# Reshaping a nanobody against a bacterial endonuclease

The starting design is a 125-residue nanobody that rests all three binding loops (CDRs) on a bacterial endonuclease.

Target: MFNHNYYVYFLTNFKKTTIYIGVTNDMDRRLNEHNTEPKGFTNKYNCKYLIYFEHYSNVNQAIDREKQLKKWSRKKKEWLISTTNLEWNFLNDDFLGD

Starting binder: QVQLQESGGGLVQAGGSLRLSCAASGRIYTVNSYGWYRQAPGKEREFVATITVSGRIKYADSVKGRFTISRDNAKNTVYLQMNSLKPEDTAVYYCAATIYAGGGWSTDEKYVSYWGQGTQVTVSS

Computed backbone of the complex, before any changes:
């Protein structure tokens, strides 16, 4: 009963000015965690909007990809997003349950 | 670039079952959803089923309760289990992959990014 679902994902803030890159084995839980703002701290980069993801069945592939993508320039990350999501639509509902 | 290869088609009597497989290879990490479409002779290609990488599933009304789409992440393979087959299910079945986000669970084939070669399913009465 091992999870073979690993995601490398990009989040942005509402104004689409910052890109956060992460990896998870449970996108639903991770997106819910990002939707909950901790009480009492200031977070200029409240990055909770999913704009890009990749799916891997092997955790090492996901981790290696995350490391690679974190080294990319902003422009190269924007190019990658544009290949699947030119309008930067927020994709959270693709993972959140009904 | 994503390559899709269907298998499992064939001839079966009405009421029978078949399981189609679609092996995905290439840059599959960009795929948002996989699906099955079918085209009967003289008809337009029609949607059958779709499954997103997050596990959301849709079916055409004509196949609900009889067909089941599923995905084996370790094998990068999508399946269509077809039960209680009818002569009107006779068609070429195509595997499809969609890389476009935001509209990726649409059933409209214009959003399909990659097609397989197709596999023939023939249901005799």
């Amino acid at each position: 009963m091992f999870n073979h679902n690993y995601y490398v994902y990009f989040l942005t803030n509402f104004k689409k000015t910052t890109i956060y890159i992460g990896v998870t084995n449970d996108m639903d839980r991770r997106l819910n965690e990002h939707n909950t703002e901790p009480k009492g701290f200031t977070n200029k980069y409240n990055c909770k909007y999913l704009i890009y993801f990749e799916h891997y069945s092997n955790v090492n592939q996901a981790i290696d990809r995350e490391k690679q993508l974190k080294k990319w320039s902003r422009k190269k990350k924007e190019w990658l997003i544009s290949t699947t999501n030119l309008e930067w639509n927020f994709l959270n509902d693709d993972f959140l349950g009904d | 670039q994503v390559q899709l290869q269907e298998s499992g088609g064939g001839l079966v009597q009405a009421g029978g079952s078949l399981r189609l497989s679609c092996a995905a290879s290439g840059r599959i990490y960009t795929v948002n959803s996989y699906g099955w479409y079918r085209q009967a002779p003289g008809k337009e290609r029609e949607f059958v089923a779709t499954i997103t990488v997050s596990g959301r599933i849709k079916y055409a009304d004509s196949v609900k309760g009889r067909f089941t789409i599923s995905r084996d992440n370790a094998k990068n393979t999508v399946y269509l289990q077809m039960n209680s087959l009818k002569p009107e299910d006779t068609a070429v079945y195509y595997c499809a992959a969609t890389i476009y986000a935001g509209g990726g669970w649409s059933t409209d084939e214009k959003y399909v990014s990659y097609w397989g070669q197709g596999t023939q399913v023939t249901v005799s009465s």

Numbering runs sequentially along each chain, not by an antibody scheme. In CDR1, Tyr29 lies against target Glu54 and Tyr56 and shares a backbone hydrogen bond with target His55, while Asn32 meets target Phe53. In CDR2, Val53 touches target Tyr7, Phe53 and His55. In CDR3, Ala101 sits against target Thr84, Asn85 and Leu91.

All structures and binding changes here are computed, not measured. Each round is compared with the reference, the best design so far.

## Round 1: tyrosine 100 to asparagine, serine 113 to aspartate

Does this pair make the predicted association less stable?

Result: No, it becomes far more stable, and this design becomes the reference.

Tyr100 only grazed target Thr84. The smaller Asn100 nestles against target Tyr52, Phe53 and Thr84, hydrogen bonding to Thr84 and the Phe53 backbone. An amide can both donate and accept hydrogen bonds, which plausibly suits this site. Binder Asn32 gains a bond to target Asp94, while binder Ser54 and Ala101 each give up an earlier bond. Asp113 makes no lasting contact, so Asn100 is the likelier contributor, though neither is tested alone.

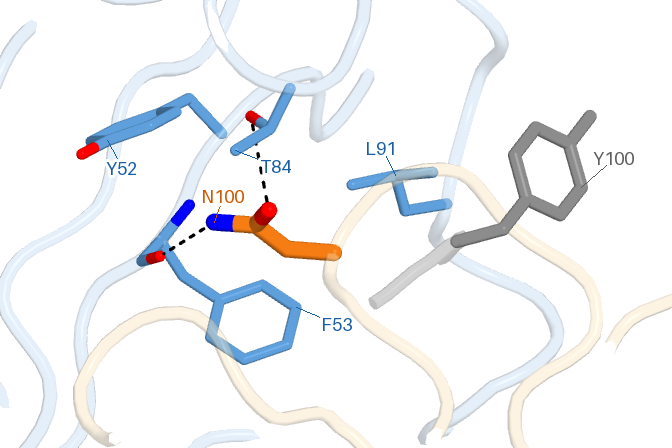
Tyrosine 100 to asparagine, with the old binder overlaid on the new pose: old side chain gray, new orange, and target Tyr52, Phe53, Thr84 and Leu91 blue. In every panel, a dashed line is a polar contact in that particular model; the discussion ignores those that don't recur across predictions.

## Round 2: threonine 30 to aspartate, alanine 101 to serine

Weaker or stronger: the binder with these substitutions?

Result: Much weaker, by prediction.

In the reference, Thr30 leans on target Thr84 and the Ala101 backbone bonds to target Asn89. The variant cannot be placed reliably, so a penalty for putting charge beside Thr84 is only a guess.

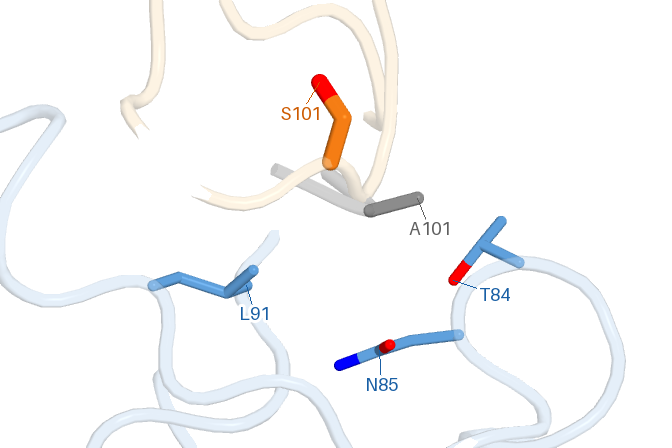
Alanine 101 to serine, overlaid on the earlier pose, near target Thr84, Asn85 and Leu91.

## Round 3: asparagine 32 to tyrosine, alanine 101 to phenylalanine, glycine 102 to tyrosine, glycine 103 to lysine

Would this set count as affinity-maturing?

Result: No, it sharply erodes predicted affinity.

Tyr32 keeps asparagine's contacts, Phe101 spreads across target Phe53, Thr84, Asn85 and Leu91, and binder Arg56 gains a salt bridge to target Asp94. However, binder Thr30 and Val53 lose their packing against target Thr84 and Tyr7, respectively. Tyr102 and Lys103 merely brush the target, and replacing glycines may strain the loop.

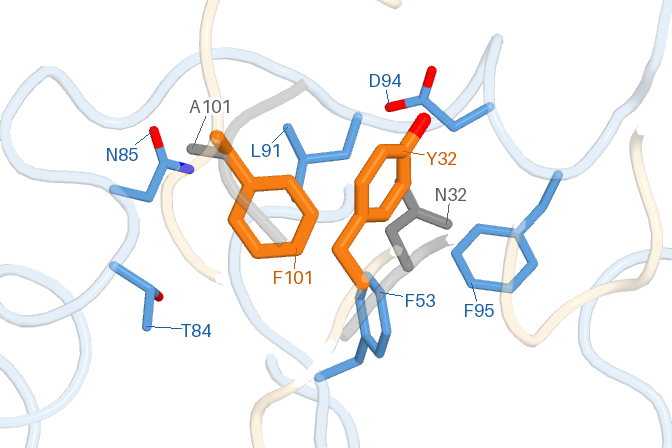
Alanine 101 to phenylalanine and asparagine 32 to tyrosine, near target Phe53, Thr84 and Asp94.

## Round 4: tyrosine 29 to arginine, valine 31 to alanine, alanine 101 to glycine, glycine 103 to asparagine

Do these substitutions destabilize the modelled complex?

Result: Yes, greatly.

No dependable pose emerges. Val31 and Gly103 had only marginal contacts, so losing the Tyr29 ring from target Glu54 and Tyr56 is a plausible cause, as is loosening CDR3 with Gly101.

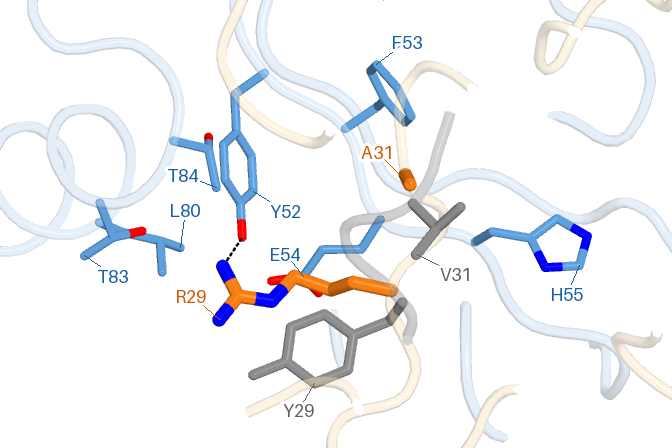
Tyrosine 29 to arginine and valine 31 to alanine, near target Phe53, Glu54 and His55.

## Round 5: tyrosine 29 to phenylalanine, asparagine 32 to phenylalanine, valine 53 to isoleucine, serine 54 to threonine

Is binding weaker or stronger with this set?

Result: Predicted binding is far weaker.

All four original residues touched the target, and Phe32 cannot reproduce asparagine's side-chain hydrogen bond to target Asp94. With the variant's placement uncertain, the cause stays open.

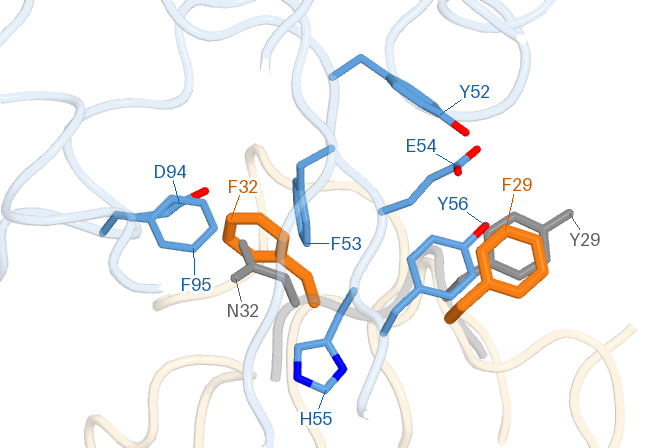
Tyrosine 29 and asparagine 32 each to phenylalanine, near target Phe53, Tyr56 and Asp94.

## Round 6: threonine 30 to isoleucine, asparagine 100 to arginine

Would this pair mature affinity?

Result: No, computed affinity falls steeply.

Ile30 still rests on target Thr84, but Arg100 only skims it, losing asparagine's packing and hydrogen bonds. Binder Asn32 also lets go of target Asp94. Arginine is probably too long for the site.

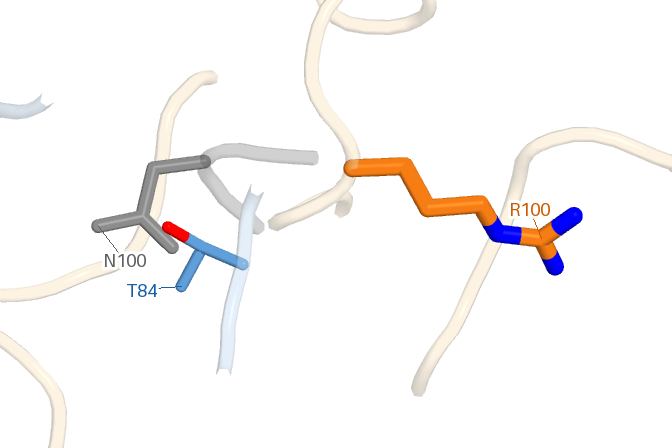
Asparagine 100 to arginine near target Thr84, with the old binder overlaid on the new pose.

## Round 7: serine 33 to alanine, asparagine 100 to tyrosine

Does this pair make association less stable?

Result: Yes, it is predicted to be far less stable.

The variant finds no convincing pose. Ser33 had no persistent contact, whereas Asn100 bonded to target Phe53 and Thr84. Since Asp113 is still present, this reversal supports asparagine as the source of the first round's gain, though Ala33 could also matter.

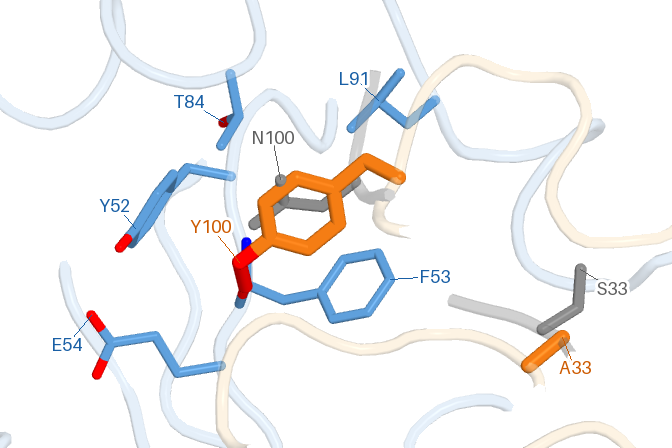
Asparagine 100 to tyrosine and serine 33 to alanine, near target Tyr52, Phe53 and Thr84.

## Round 8: tyrosine 29 to asparagine, isoleucine 99 to methionine, asparagine 100 to lysine, alanine 101 to lysine

Weaker or stronger with these four?

Result: Much weaker in the model.

Ile99 and Asn100 both pressed on target Thr84. Adjacent lysines may be hard to accommodate here, and the Tyr29 ring is gone too, but there is no trustworthy structure to check.

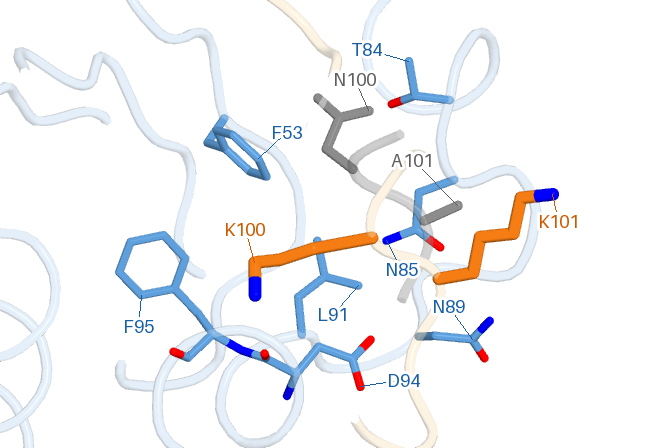
Asparagine 100 and alanine 101 each to lysine, near target Phe53, Thr84 and Asn89.

## Round 9: valine 31 to isoleucine, valine 53 to isoleucine, glycine 103 to serine, glycine 104 to serine

Is this an affinity-maturing combination?

Result: No, expected affinity drops heavily.

Val53 fitted against target Tyr7 and His55, and the Gly104 backbone bonded to target Asp94. Every substitution adds bulk, so crowding is possible, although the new pose is unresolved.

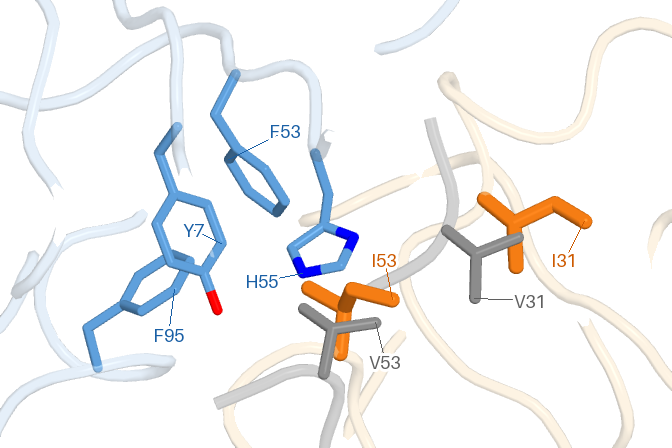
Valines 53 and 31 each to isoleucine, near target Tyr7, Phe53 and His55.

## Round 10: asparagine 32 to histidine, isoleucine 57 to threonine, threonine 98 to histidine, isoleucine 99 to valine

Do these substitutions destabilize the predicted complex?

Result: No, it becomes more stable, and all four carry forward into the new reference.

His32 keeps contact with target Phe53 and Asp94, reaches target Phe95, and now hydrogen bonds to the Asp94 backbone. A compact polar ring seems suited to this aromatic and acidic patch. Thr57 and His98 make no lasting contacts, Val99 withdraws from target Thr84, and binder Asn73 loses its bonds to target His4 and Asn5. His32 is the most visible explanation, but its effect is not isolated.

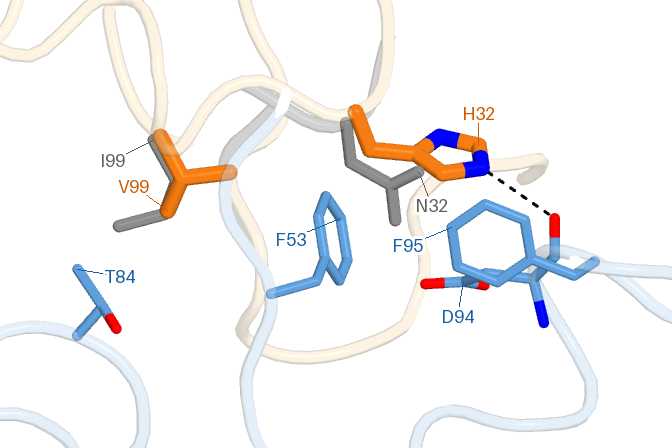
Asparagine 32 to histidine and isoleucine 99 to valine, near target Phe53, Thr84, Asp94 and Phe95.

## Round 11: threonine 30 to isoleucine, valine 31 to isoleucine, arginine 56 to tryptophan, asparagine 100 to phenylalanine

Weaker or stronger: this more hydrophobic binder?

Result: Far weaker, as modelled.

No reliable pose appears. Val31 and Arg56 were peripheral, so suspicion falls on Phe100, whose ring cannot supply asparagine's hydrogen bonds to target Phe53 and Thr84.

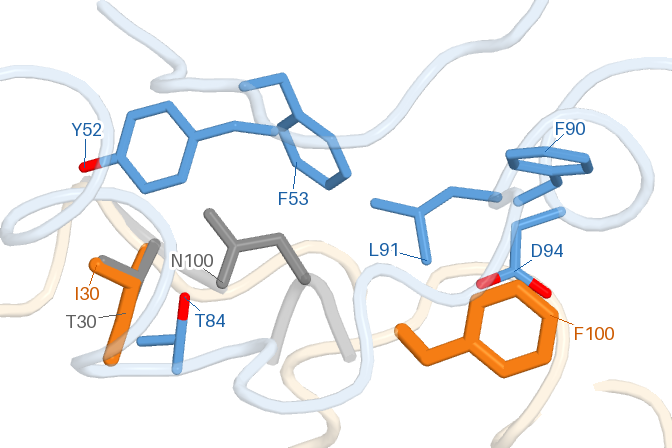
Asparagine 100 to phenylalanine and threonine 30 to isoleucine, overlaid on the earlier pose, near target Tyr52, Phe53 and Thr84.

## Round 12: arginine 27 to isoleucine, valine 53 to isoleucine

Would these isoleucines mature affinity?

Result: No, they severely erode predicted affinity.

Ile27 loses arginine's hydrogen bond to target Thr83. Ile53 retains target Tyr7 and His55 and adds a backbone bond to Tyr7. Yet binder His32 separates from target Phe95 and binder Asn100 from target Tyr52, suggesting a shifted fit.

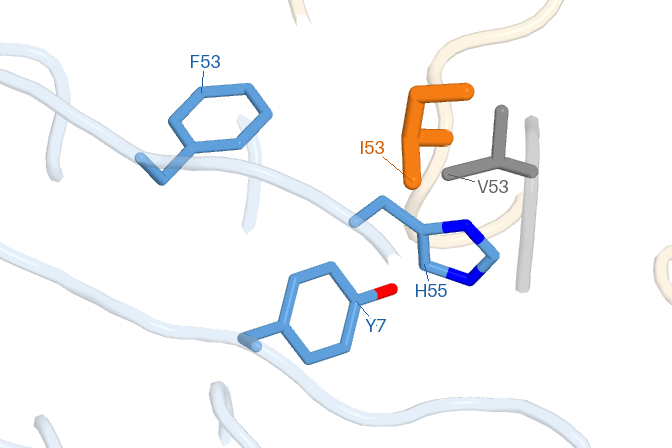
Valine 53 to isoleucine, near target Tyr7, Phe53 and His55.

## Round 13: tyrosine 29 to glycine, glycine 102 to isoleucine

Does this pair lower the complex's computed stability?

Result: Yes, by a wide margin.

Gly29 lacks the ring that covered target Glu54 and Tyr56, while Ile102 adds bulk where glycine hardly met the target. Either could hurt, and the pose is too uncertain to distinguish them.

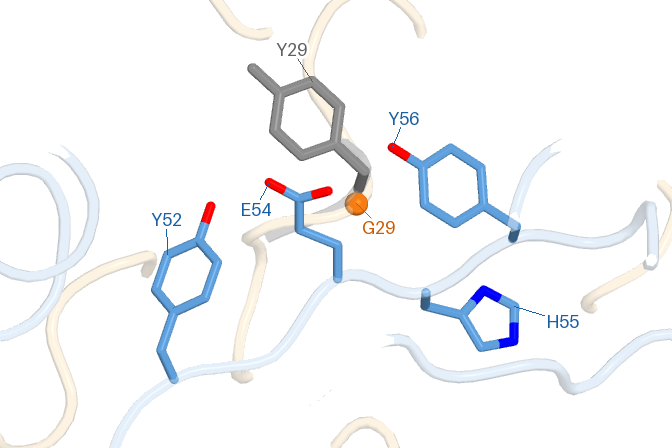
Tyrosine 29 to glycine, near target Glu54, His55 and Tyr56.

## Round 14: histidine 32 to leucine, glycine 103 to leucine

Weaker or stronger with two leucines?

Result: Predicted binding is much weaker.

Leu32 still touches target Phe53 and Asp94 but loses histidine's hydrogen bond and its contact with target Phe95. Leu103 finds no steady partner, and binder Asn100 loses its bond to the target Phe53 backbone. Hydrophobic packing alone may be insufficient at position 32.

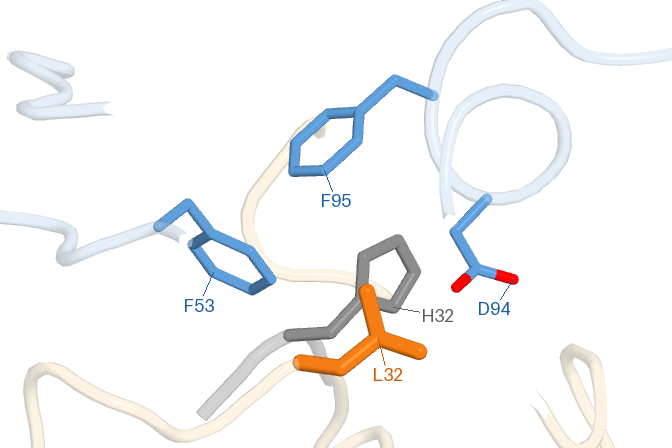
Histidine 32 to leucine, near target Phe53, Asp94 and Phe95.

## Round 15: valine 53 to phenylalanine, alanine 101 to methionine

Would this pair count as affinity-maturing?

Result: No, modelled affinity falls sharply.

Both side chains gain contacts: the new phenylalanine adds target Phe53 and Phe95, and Met101 meets target Phe53, Asn85 and Leu91. Meanwhile, binder Asn100 loses its hold on target Tyr52 and Phe53. The extra bulk may displace a more valuable interaction.

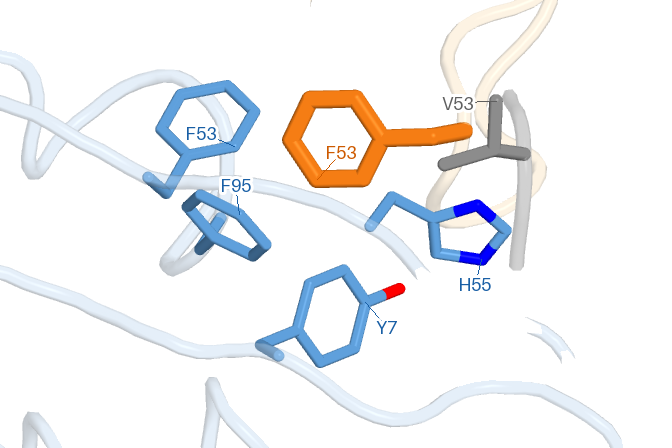
Valine 53 to phenylalanine, near target Tyr7, Phe53, His55 and Phe95.

## Round 16: arginine 27 to histidine, valine 53 to histidine

Do these histidines make the predicted association less stable?

Result: Yes, far less stable.

His53 adds a hydrogen bond to target Tyr7 and contact with target Phe95, but His27 loses the bond to target Thr83. Binder His32 and Asn100 both shed packing, so the local gain apparently fails to cover the wider losses.

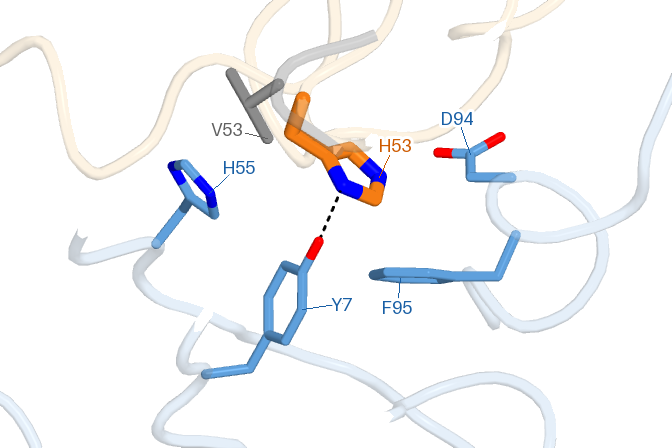
Valine 53 to histidine, near target Tyr7, His55 and Phe95.

## What this target wants from a binder

The best design comes from round 10 and is predicted to bind far better than the start. It carries His32, Thr57, His98, Val99, Asn100 and Asp113.

Final binder: QVQLQESGGGLVQAGGSLRLSCAASGRIYTVHSYGWYRQAPGKEREFVATITVSGRTKYADSVKGRFTISRDNAKNTVYLQMNSLKPEDTAVYYCAAHVNAGGGWSTDEKYVDYWGQGTQVTVSS

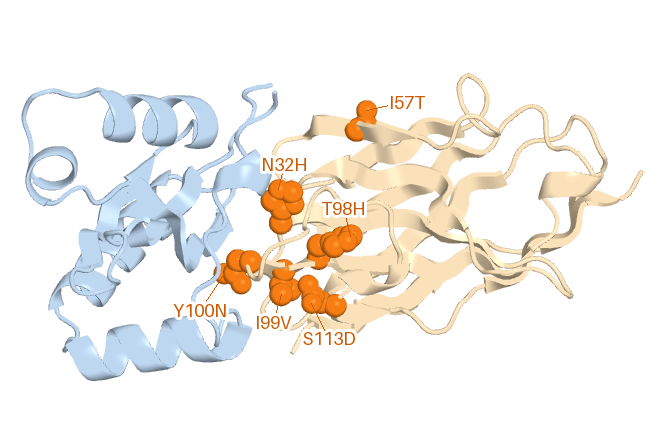
The final complex, with target pale blue, binder pale orange and side chains that differ from the start as orange spheres.

The predictions favor compact polar residues that pack and hydrogen bond at once: asparagine at binder position 100, against target Tyr52, Phe53 and Thr84, and histidine at 32, against target Phe53, Asp94 and Phe95.

Around these, they favor keeping the Tyr29 ring on target Glu54 and Tyr56, Arg27 reaching target Thr83, Thr30 beside target Thr84, and a modest Val53 against target Tyr7 and His55. Binder Ala101 and Gly104 stay small and bond through their backbones.

Substitutions always come in groups here, so single-position lessons remain inferences. Still, the predictions argue against long or aromatic side chains at binder position 100, replacing Tyr29, and adding bulk at 53 or 101–104. New contacts from larger side chains repeatedly coincide with losses elsewhere, so judge each substitution by the whole interface.